Scientist: What is the target, and where does the binder sit?

Colleague: It is an ADP-ribosyl-(dinitrogen reductase) hydrolase from Xanthomonadales, possibly just one domain, paired with a 93-residue minibinder. The site spans helices, strands and loops. All structures and binding effects here are computed and would need testing by experiment.

Scientist: The target sequence is: MIIPEPILAKIGTASHGNVSRREVEECFFNNAGRYATDTRPEHRSHGGSPTYWFVAETNHRRLLKIMFVRDGQDIHLKSAYPAAVHVAELFNRKTK

The starting binder is: DPDAEAVIRQLEEMKKREVLNLKLVIDDNGDVVLVVTYIDDDGNTKTKKVYFTPPADGPGIAVSDEMFRELQAAAAAQDLNEVLRIYIKYANQ

The two are predicted to dock like this:
Amino acid sequence: MIIPEPILAKIGTASHGNVSRREVEECFFNNAGRYATDTRPEHRSHGGSPTYWFVAETNHRRLLKIMFVRDGQDIHLKSAYPAAVHVAELFNRKTK
Amino acid sequence: DPDAEAVIRQLEEMKKREVLNLKLVIDDNGDVVLVVTYIDDDGNTKTKKVYFTPPADGPGIAVSDEMFRELQAAAAAQDLNEVLRIYIKYANQ
């Protein structure tokens, strides 16, 4: 998993909920391999790859929304911030 | 915060328009979006989406349940100035 330095700096701000690299790694580890896909064509990454997202807990029960793209075998983080209750509920409905 | 500033600029630009309706929604990707219905220079009714949470590479900030409740009340009251004040308040915490 690759987290570009600008992304790491952005998610670590108070306005994005002070999310650390370790918390993102915990969420990927704790996630059961379920992903939602961002269906908006205008939000596709360069090269047309869709953005995937999920909600998972850190090891300290903090719920995060995680957004990423795939580049070959690599995962590139695009964003992460605390998941509001309505977002966690939406994810569960979409991925049951 | 540049991401918050971009959203604030969009709201300030909308304040210059004849706004008919404000609706706060949560979209199918879990983003908090203010849907603004307004009249353009030609007299046509238009809709603009202002994203309050970051879609993948977009501007925005995290929106807590508390922030959402405040924004929703302001949007229901059709008070764009209050929506902007609330957004700035949370961007500065």

What lines the site?

Colleague: The target offers basic residues (Lys10, Arg40, Lys65, Lys78), a loop carrying Ser15 and His16, and a stretch from Tyr81 to Val87. Every changed residue belongs to the binder, and each variant is built on and compared with the best design so far.

Scientist: Consider phenylalanine in place of Ile61 and asparagine in place of Val63. Does predicted binding rise, fall or hold?

Colleague: It falls sharply. In this binder loop, Ile61 rests against target Ser15 and Val63 grazes Ala84. The variant has no reliable placement, so its contacts cannot explain the loss.

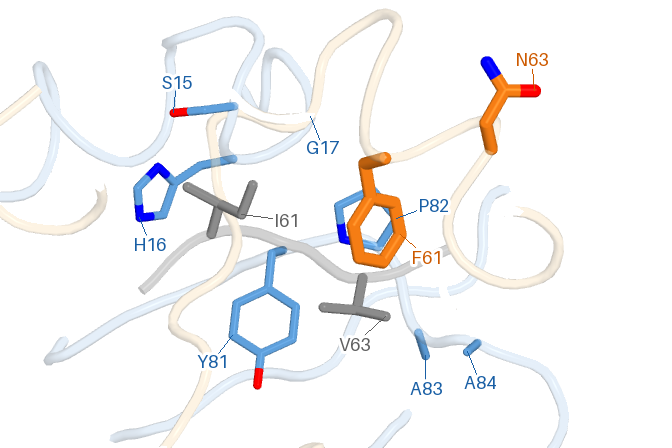
Phenylalanine in place of Ile61 and asparagine in place of Val63, overlaid on the earlier pose near Ser15 and Ala84, with old side chains gray, new ones orange and target residues blue. Dashes in these pictures mark polar contacts in a single prediction; the text counts only contacts that most of the models share.

Scientist: With leucine in place of Asp3 and valine in place of Pro54, is the variant predicted to be the better binder?

Colleague: No, worse. Leucine in the first helix still touches target Lys10 but cannot keep aspartate's salt bridge. Valine contacts His16, whereas proline lay against Tyr81. Either difference could matter.

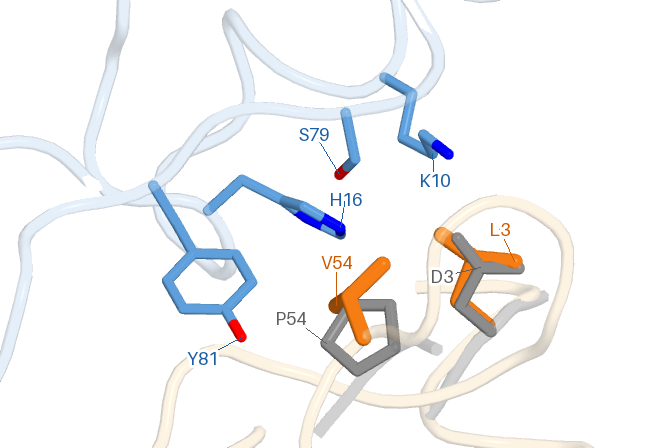
Leucine in place of Asp3 and valine in place of Pro54, near Lys10, His16 and Tyr81.

Scientist: Classify serine in place of Pro54 with leucine in place of Val63: affinity-enhancing, reducing or neutral?

Colleague: Reducing, by prediction. Serine lacks the loop-stiffening ring that meets target Tyr81, and leucine adds bulk near Ala84. The pose is too uncertain to establish a cause.

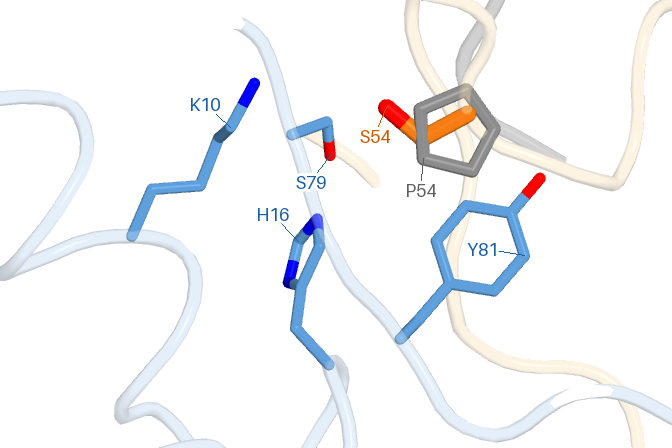
Serine in place of Pro54, near His16 and Tyr81.

Scientist: Do phenylalanine in place of Ile26 and threonine in place of Ser64 strengthen or weaken the complex?

Colleague: They strengthen it greatly in the prediction, and both carry forward. Isoleucine on the first strand touches only target His86, while phenylalanine also reaches Ala84 and Val87. Binder Asn29 gains a hydrogen bond to Trp53. The broad ring plausibly covers this partly nonpolar patch better. Position 64 has no lasting contact either way, though its contribution cannot be separated.

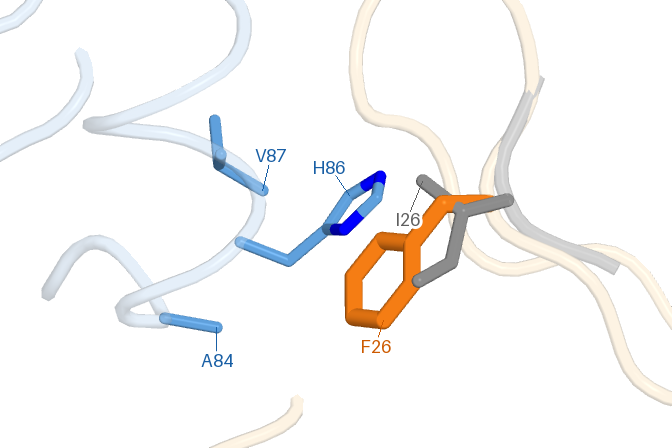
Phenylalanine in place of Ile26, near Ala84, His86 and Val87.

Scientist: Should arginine in place of Gln10 with proline in place of Ala62 bind worse than the best design so far?

Colleague: No, about the same is expected, and neither is kept. Binder position 10 stays off the interface. Proline has no backbone NH and loses the hydrogen bond to target Ser15, but retains contact with His16 and Tyr81. A new bond from binder Pro54's backbone to Tyr81 may compensate.

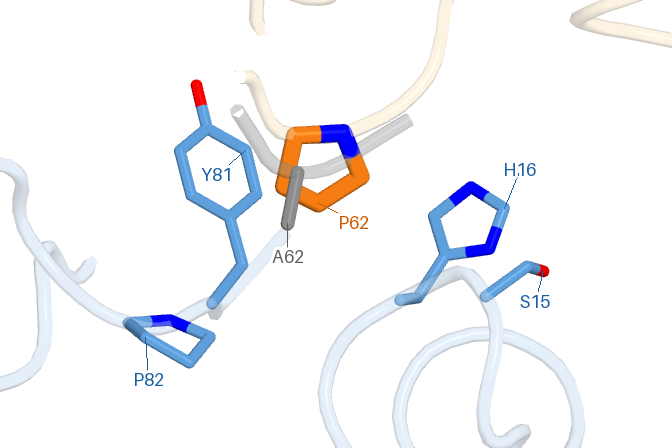
Proline in place of Ala62, near Ser15, His16 and Tyr81.

Scientist: Are tyrosine in place of Asn29 and phenylalanine in place of Val63 bad news for binding?

Colleague: Yes, predicted binding suffers badly. Tyrosine still lies against target Asp38 and Arg40 but loses the hydrogen bond to Trp53. Phenylalanine only brushes Pro82 and Ala84, so the added bulk seems to buy little.

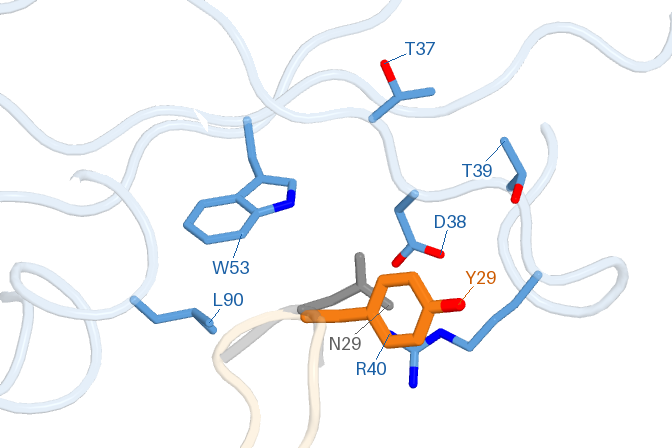
Tyrosine in place of Asn29, near Asp38, Arg40 and Trp53.

Scientist: Consider glutamate in place of Asp3 and isoleucine in place of Ala62. Which way does binding go?

Colleague: Far down, in the model. Glutamate hydrogen-bonds to target His16 but leaves Lys10. Isoleucine keeps the backbone bond to Ser15, yet trades Tyr81 for Pro82. Binder Phe26 loses Ala84 and Val87, suggesting that the binder shifts.

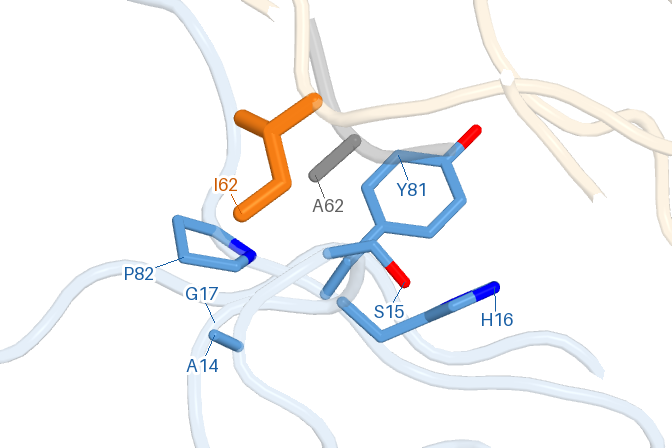
Isoleucine in place of Ala62, near Ser15, His16, Tyr81 and Pro82.

Scientist: Is leucine in place of Glu12 with aspartate in place of Pro55 predicted to bind better?

Colleague: No, worse. Position 12 makes no lasting contact. Aspartate adds a hydrogen bond to target His43, which proline already touches, but binder Asn29 loses its bond to Trp53 and Thr53 leaves Tyr81. Proline's rigidity may be worth more than the new bond.

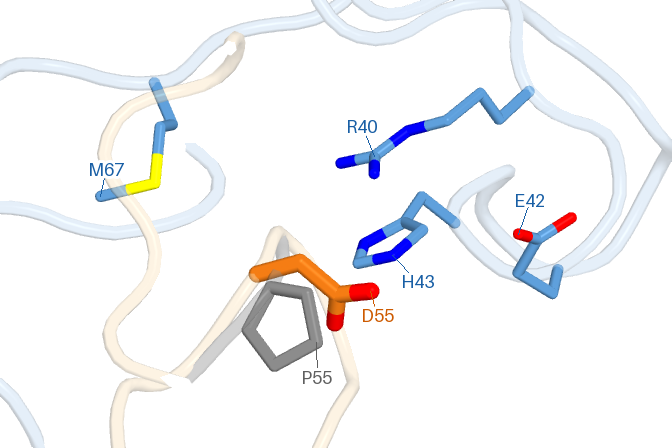
Aspartate in place of Pro55, near Arg40 and His43.

Scientist: How would you classify asparagine in place of Asp1 with serine in place of Asp27?

Colleague: As affinity-reducing, by prediction. Asparagine preserves the hydrogen bond to target Ser15. Short, uncharged serine gives up the first strand's salt bridge to Arg40, which seems the likelier cost.

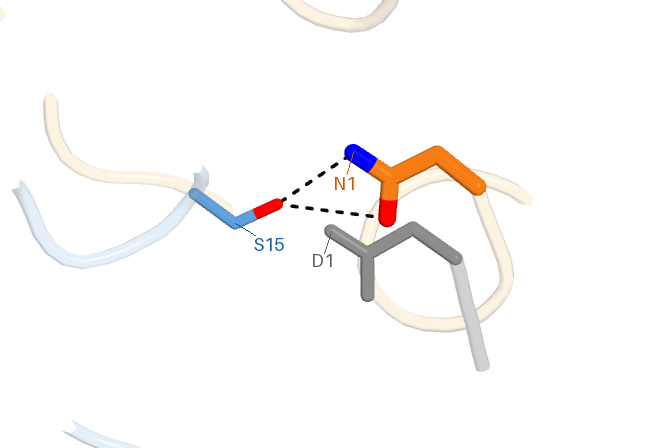
Asparagine in place of Asp1, beside Ser15.

Scientist: Do aspartate in place of Asn29 and glutamate in place of Ala56 strengthen or weaken the complex?

Colleague: They weaken the modelled complex greatly. Aspartate gains a salt bridge to target Arg40 but loses the Trp53 bond and puts negative charge beside Asp38. Glutamate hydrogen-bonds to Thr51, which alanine merely touches, and reaches Lys78. Repulsion from Asp38 may outweigh those gains.

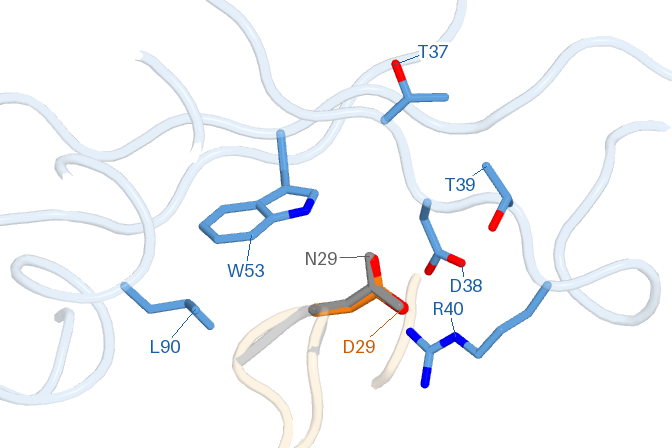
Aspartate in place of Asn29, near Asp38, Arg40 and Trp53.

Scientist: Should we expect worse binding from asparagine in place of Asp27 and valine in place of Ile61?

Colleague: Yes, far worse is predicted. Valine still meets target Ser15, but neutral asparagine cannot form the salt bridge to Arg40. Binder Asp31 also loses its bridge to Lys65, so the charged cluster appears to loosen.

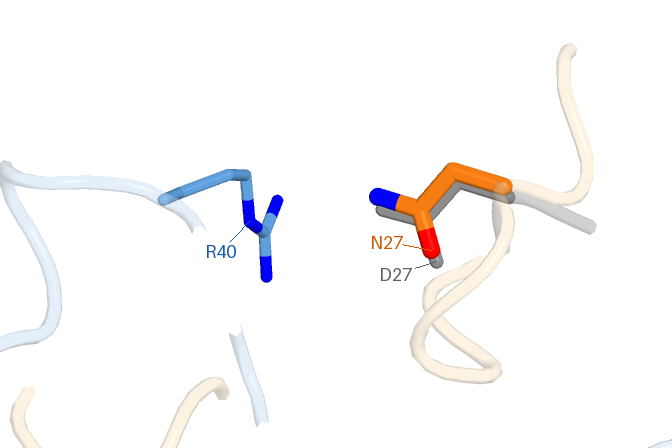
Asparagine in place of Asp27, beside Arg40.

Scientist: Are proline in place of Tyr51 and lysine in place of Ile61 bad news?

Colleague: Yes, predicted binding drops steeply. Tyrosine hydrogen-bonds to target Arg40 and leans on His43. Proline does neither and may distort the binder's third strand. Lysine keeps the Ser15 contact.

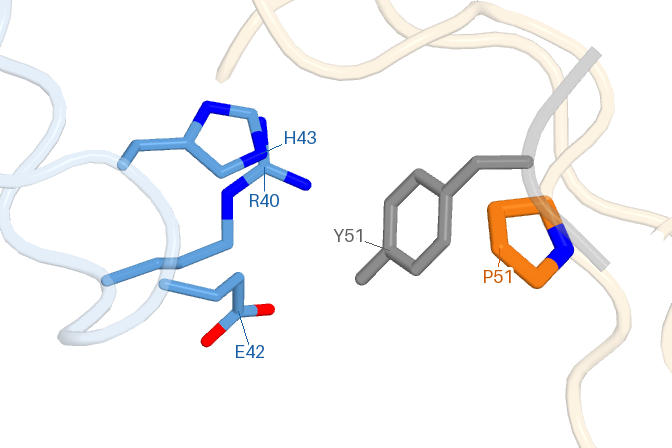
Proline in place of Tyr51, near Arg40 and His43.

Scientist: Consider glutamate in place of Asp27 and tyrosine in place of Ala56. Does binding rise, fall or hold?

Colleague: It is predicted to fall a long way. Glutamate keeps the bridge to target Arg40, and tyrosine reaches beyond Thr51 to His43, Arg44 and Lys78. However, binder Asp57 loses its Lys78 bridge and Asn29 its Trp53 bond. The larger side chains may displace their neighbors.

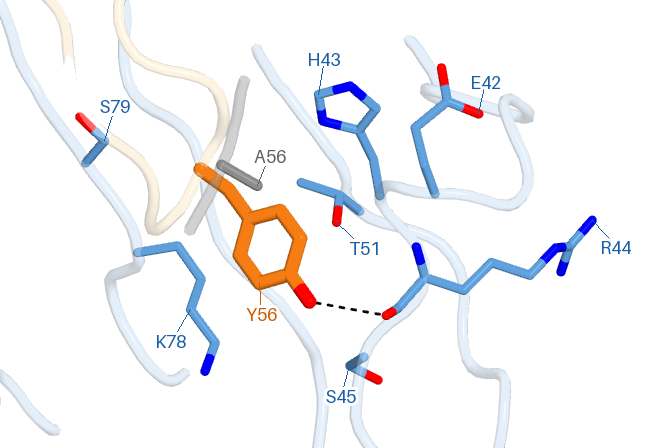
Tyrosine in place of Ala56, near His43, Arg44, Thr51 and Lys78.

Scientist: Is glutamate in place of Lys49 with leucine in place of Phe68 predicted to be the better binder?

Colleague: Yes, better, and both carry forward. Neither old residue holds a contact, nor does glutamate, while leucine in the second helix just grazes target His86. Binder Gly30 gains a backbone hydrogen bond to His86, though Phe26 loses Ala84 and Val87. Subtle repacking or added negative charge facing a basic site might help, but the contacts do not settle it.

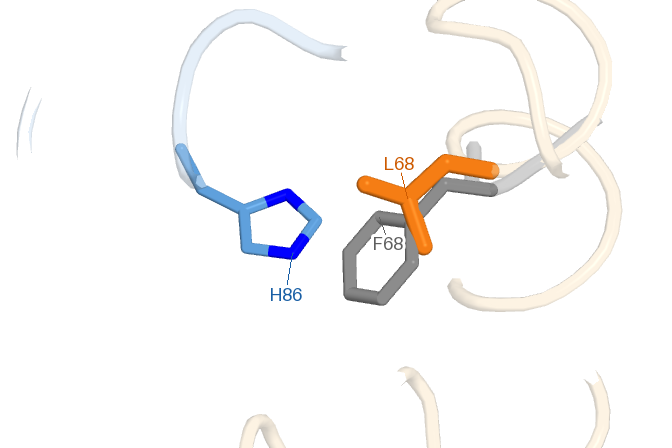
Leucine in place of Phe68, beside His86.

Scientist: Classify isoleucine in place of Val25 with glutamate in place of Thr45.

Colleague: Neutral in the prediction, so neither is kept. These strand positions have no lasting target contact before or after, which fits that result.

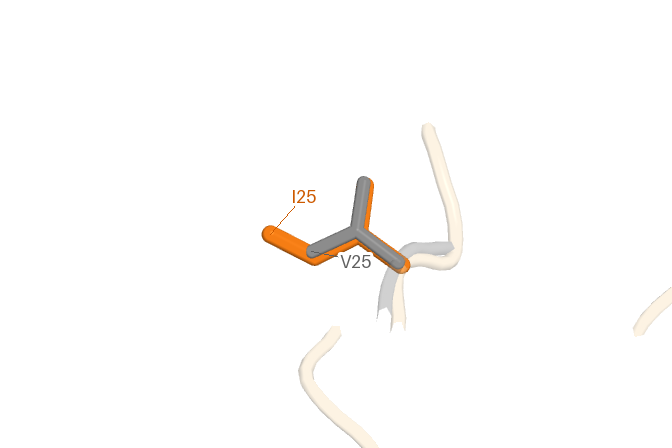
Isoleucine in place of Val25, with no target residue close enough to draw.

Scientist: Do histidine in place of Tyr51 and glycine in place of Ala62 strengthen or weaken the complex?

Colleague: They are predicted to weaken it. The shorter histidine loses the hydrogen bond to target Arg40. Glycine loses the Ser15 backbone bond and the packing against His16 and Tyr81, perhaps through its missing methyl and greater flexibility.

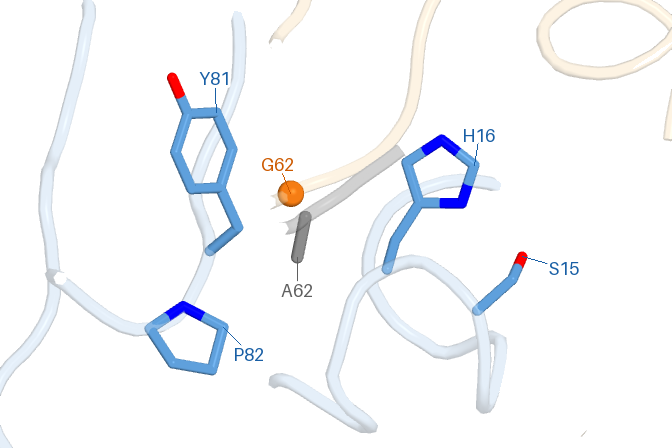
Glycine in place of Ala62, near Ser15, His16 and Tyr81.

Scientist: Should glutamine in place of Asp1 with threonine in place of Ile61 bind worse than the best design so far?

Colleague: Yes, worse is expected. Glutamine drops the hydrogen bond to target Ser15, and the smaller, polar threonine only skims Ser15 and His16. New backbone bonds nearby apparently do not make up for that.

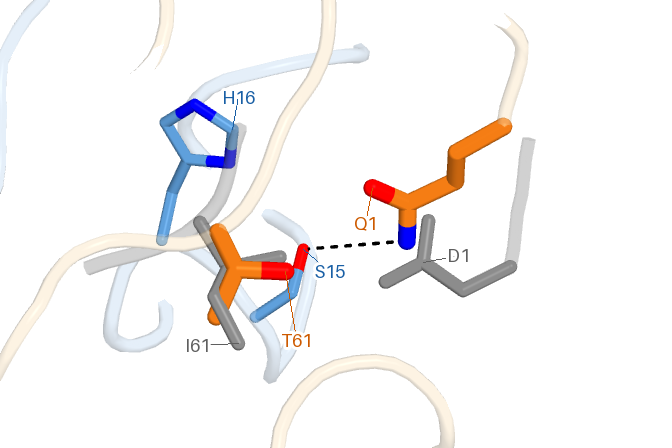
Glutamine in place of Asp1 and threonine in place of Ile61, near Ser15 and His16.

Scientist: Are proline in place of Phe26 and glutamate in place of Ile88 bad news?

Colleague: Yes, predicted binding suffers heavily. Proline scarcely reaches target His86, where the ring rested, and binder Gly30 loses its bond there. Position 88 stays off the interface, though a charge could unsettle the third helix.

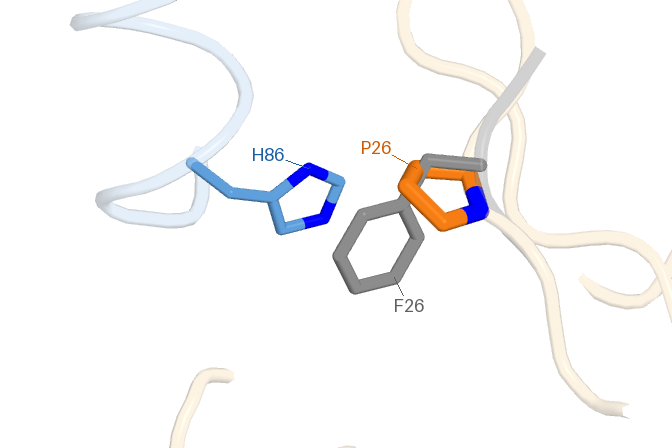
Proline in place of Phe26, beside His86.

Scientist: Consider isoleucine in place of Asp31 and leucine in place of Ala62. What happens to binding?

Colleague: It falls sharply in the prediction. Isoleucine removes an unfavorable charge near target Asp38 but forfeits the second strand's salt bridges to Arg40 and Lys65. Leucine keeps alanine's contacts and adds Pro82, so the lost bridges are the likelier cause.

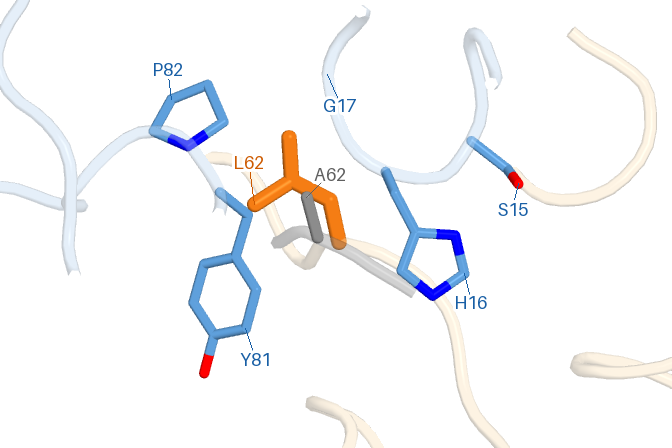
Leucine in place of Ala62, near Ser15, His16, Tyr81 and Pro82.

Scientist: Which design is best overall?

Colleague: The one with phenylalanine in place of Ile26, threonine in place of Ser64, glutamate in place of Lys49 and leucine in place of Phe68. It is predicted to bind far better than the start, with a confidently modelled interface.

Its sequence is: DPDAEAVIRQLEEMKKREVLNLKLVFDDNGDVVLVVTYIDDDGNTKTKEVYFTPPADGPGIAVTDEMLRELQAAAAAQDLNEVLRIYIKYANQ

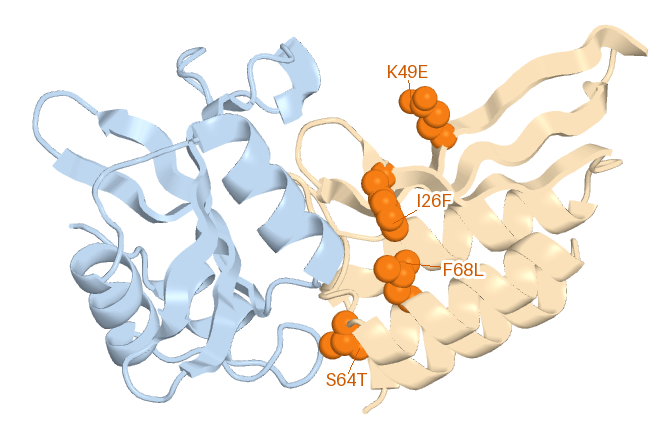
The final complex, with the target pale blue, the binder pale orange and side chains that differ from the start as orange spheres.

Scientist: So what does this target want from a binder?

Colleague: The changes come in pairs, so single-position lessons are inferences. The predictions favor an aromatic ring at binder position 26 against target His86. They favor aspartates at 27 and 31 facing Arg40 and Lys65, with neutral Asn29 between them bonding to Asp38 and Trp53. Binder Tyr51 supplies a hydrogen bond to Arg40, and Asp57 pairs with Lys78.

Along the binder's long loop, they favor prolines at 54 and 55 against target Tyr81 and His43, isoleucine at 61 against Ser15, and compact residues at 56 and 62. They argue against neutralizing those aspartates, placing an acid at 29, putting proline in the contacting strands, or adding bulk at 56, 62 or 63.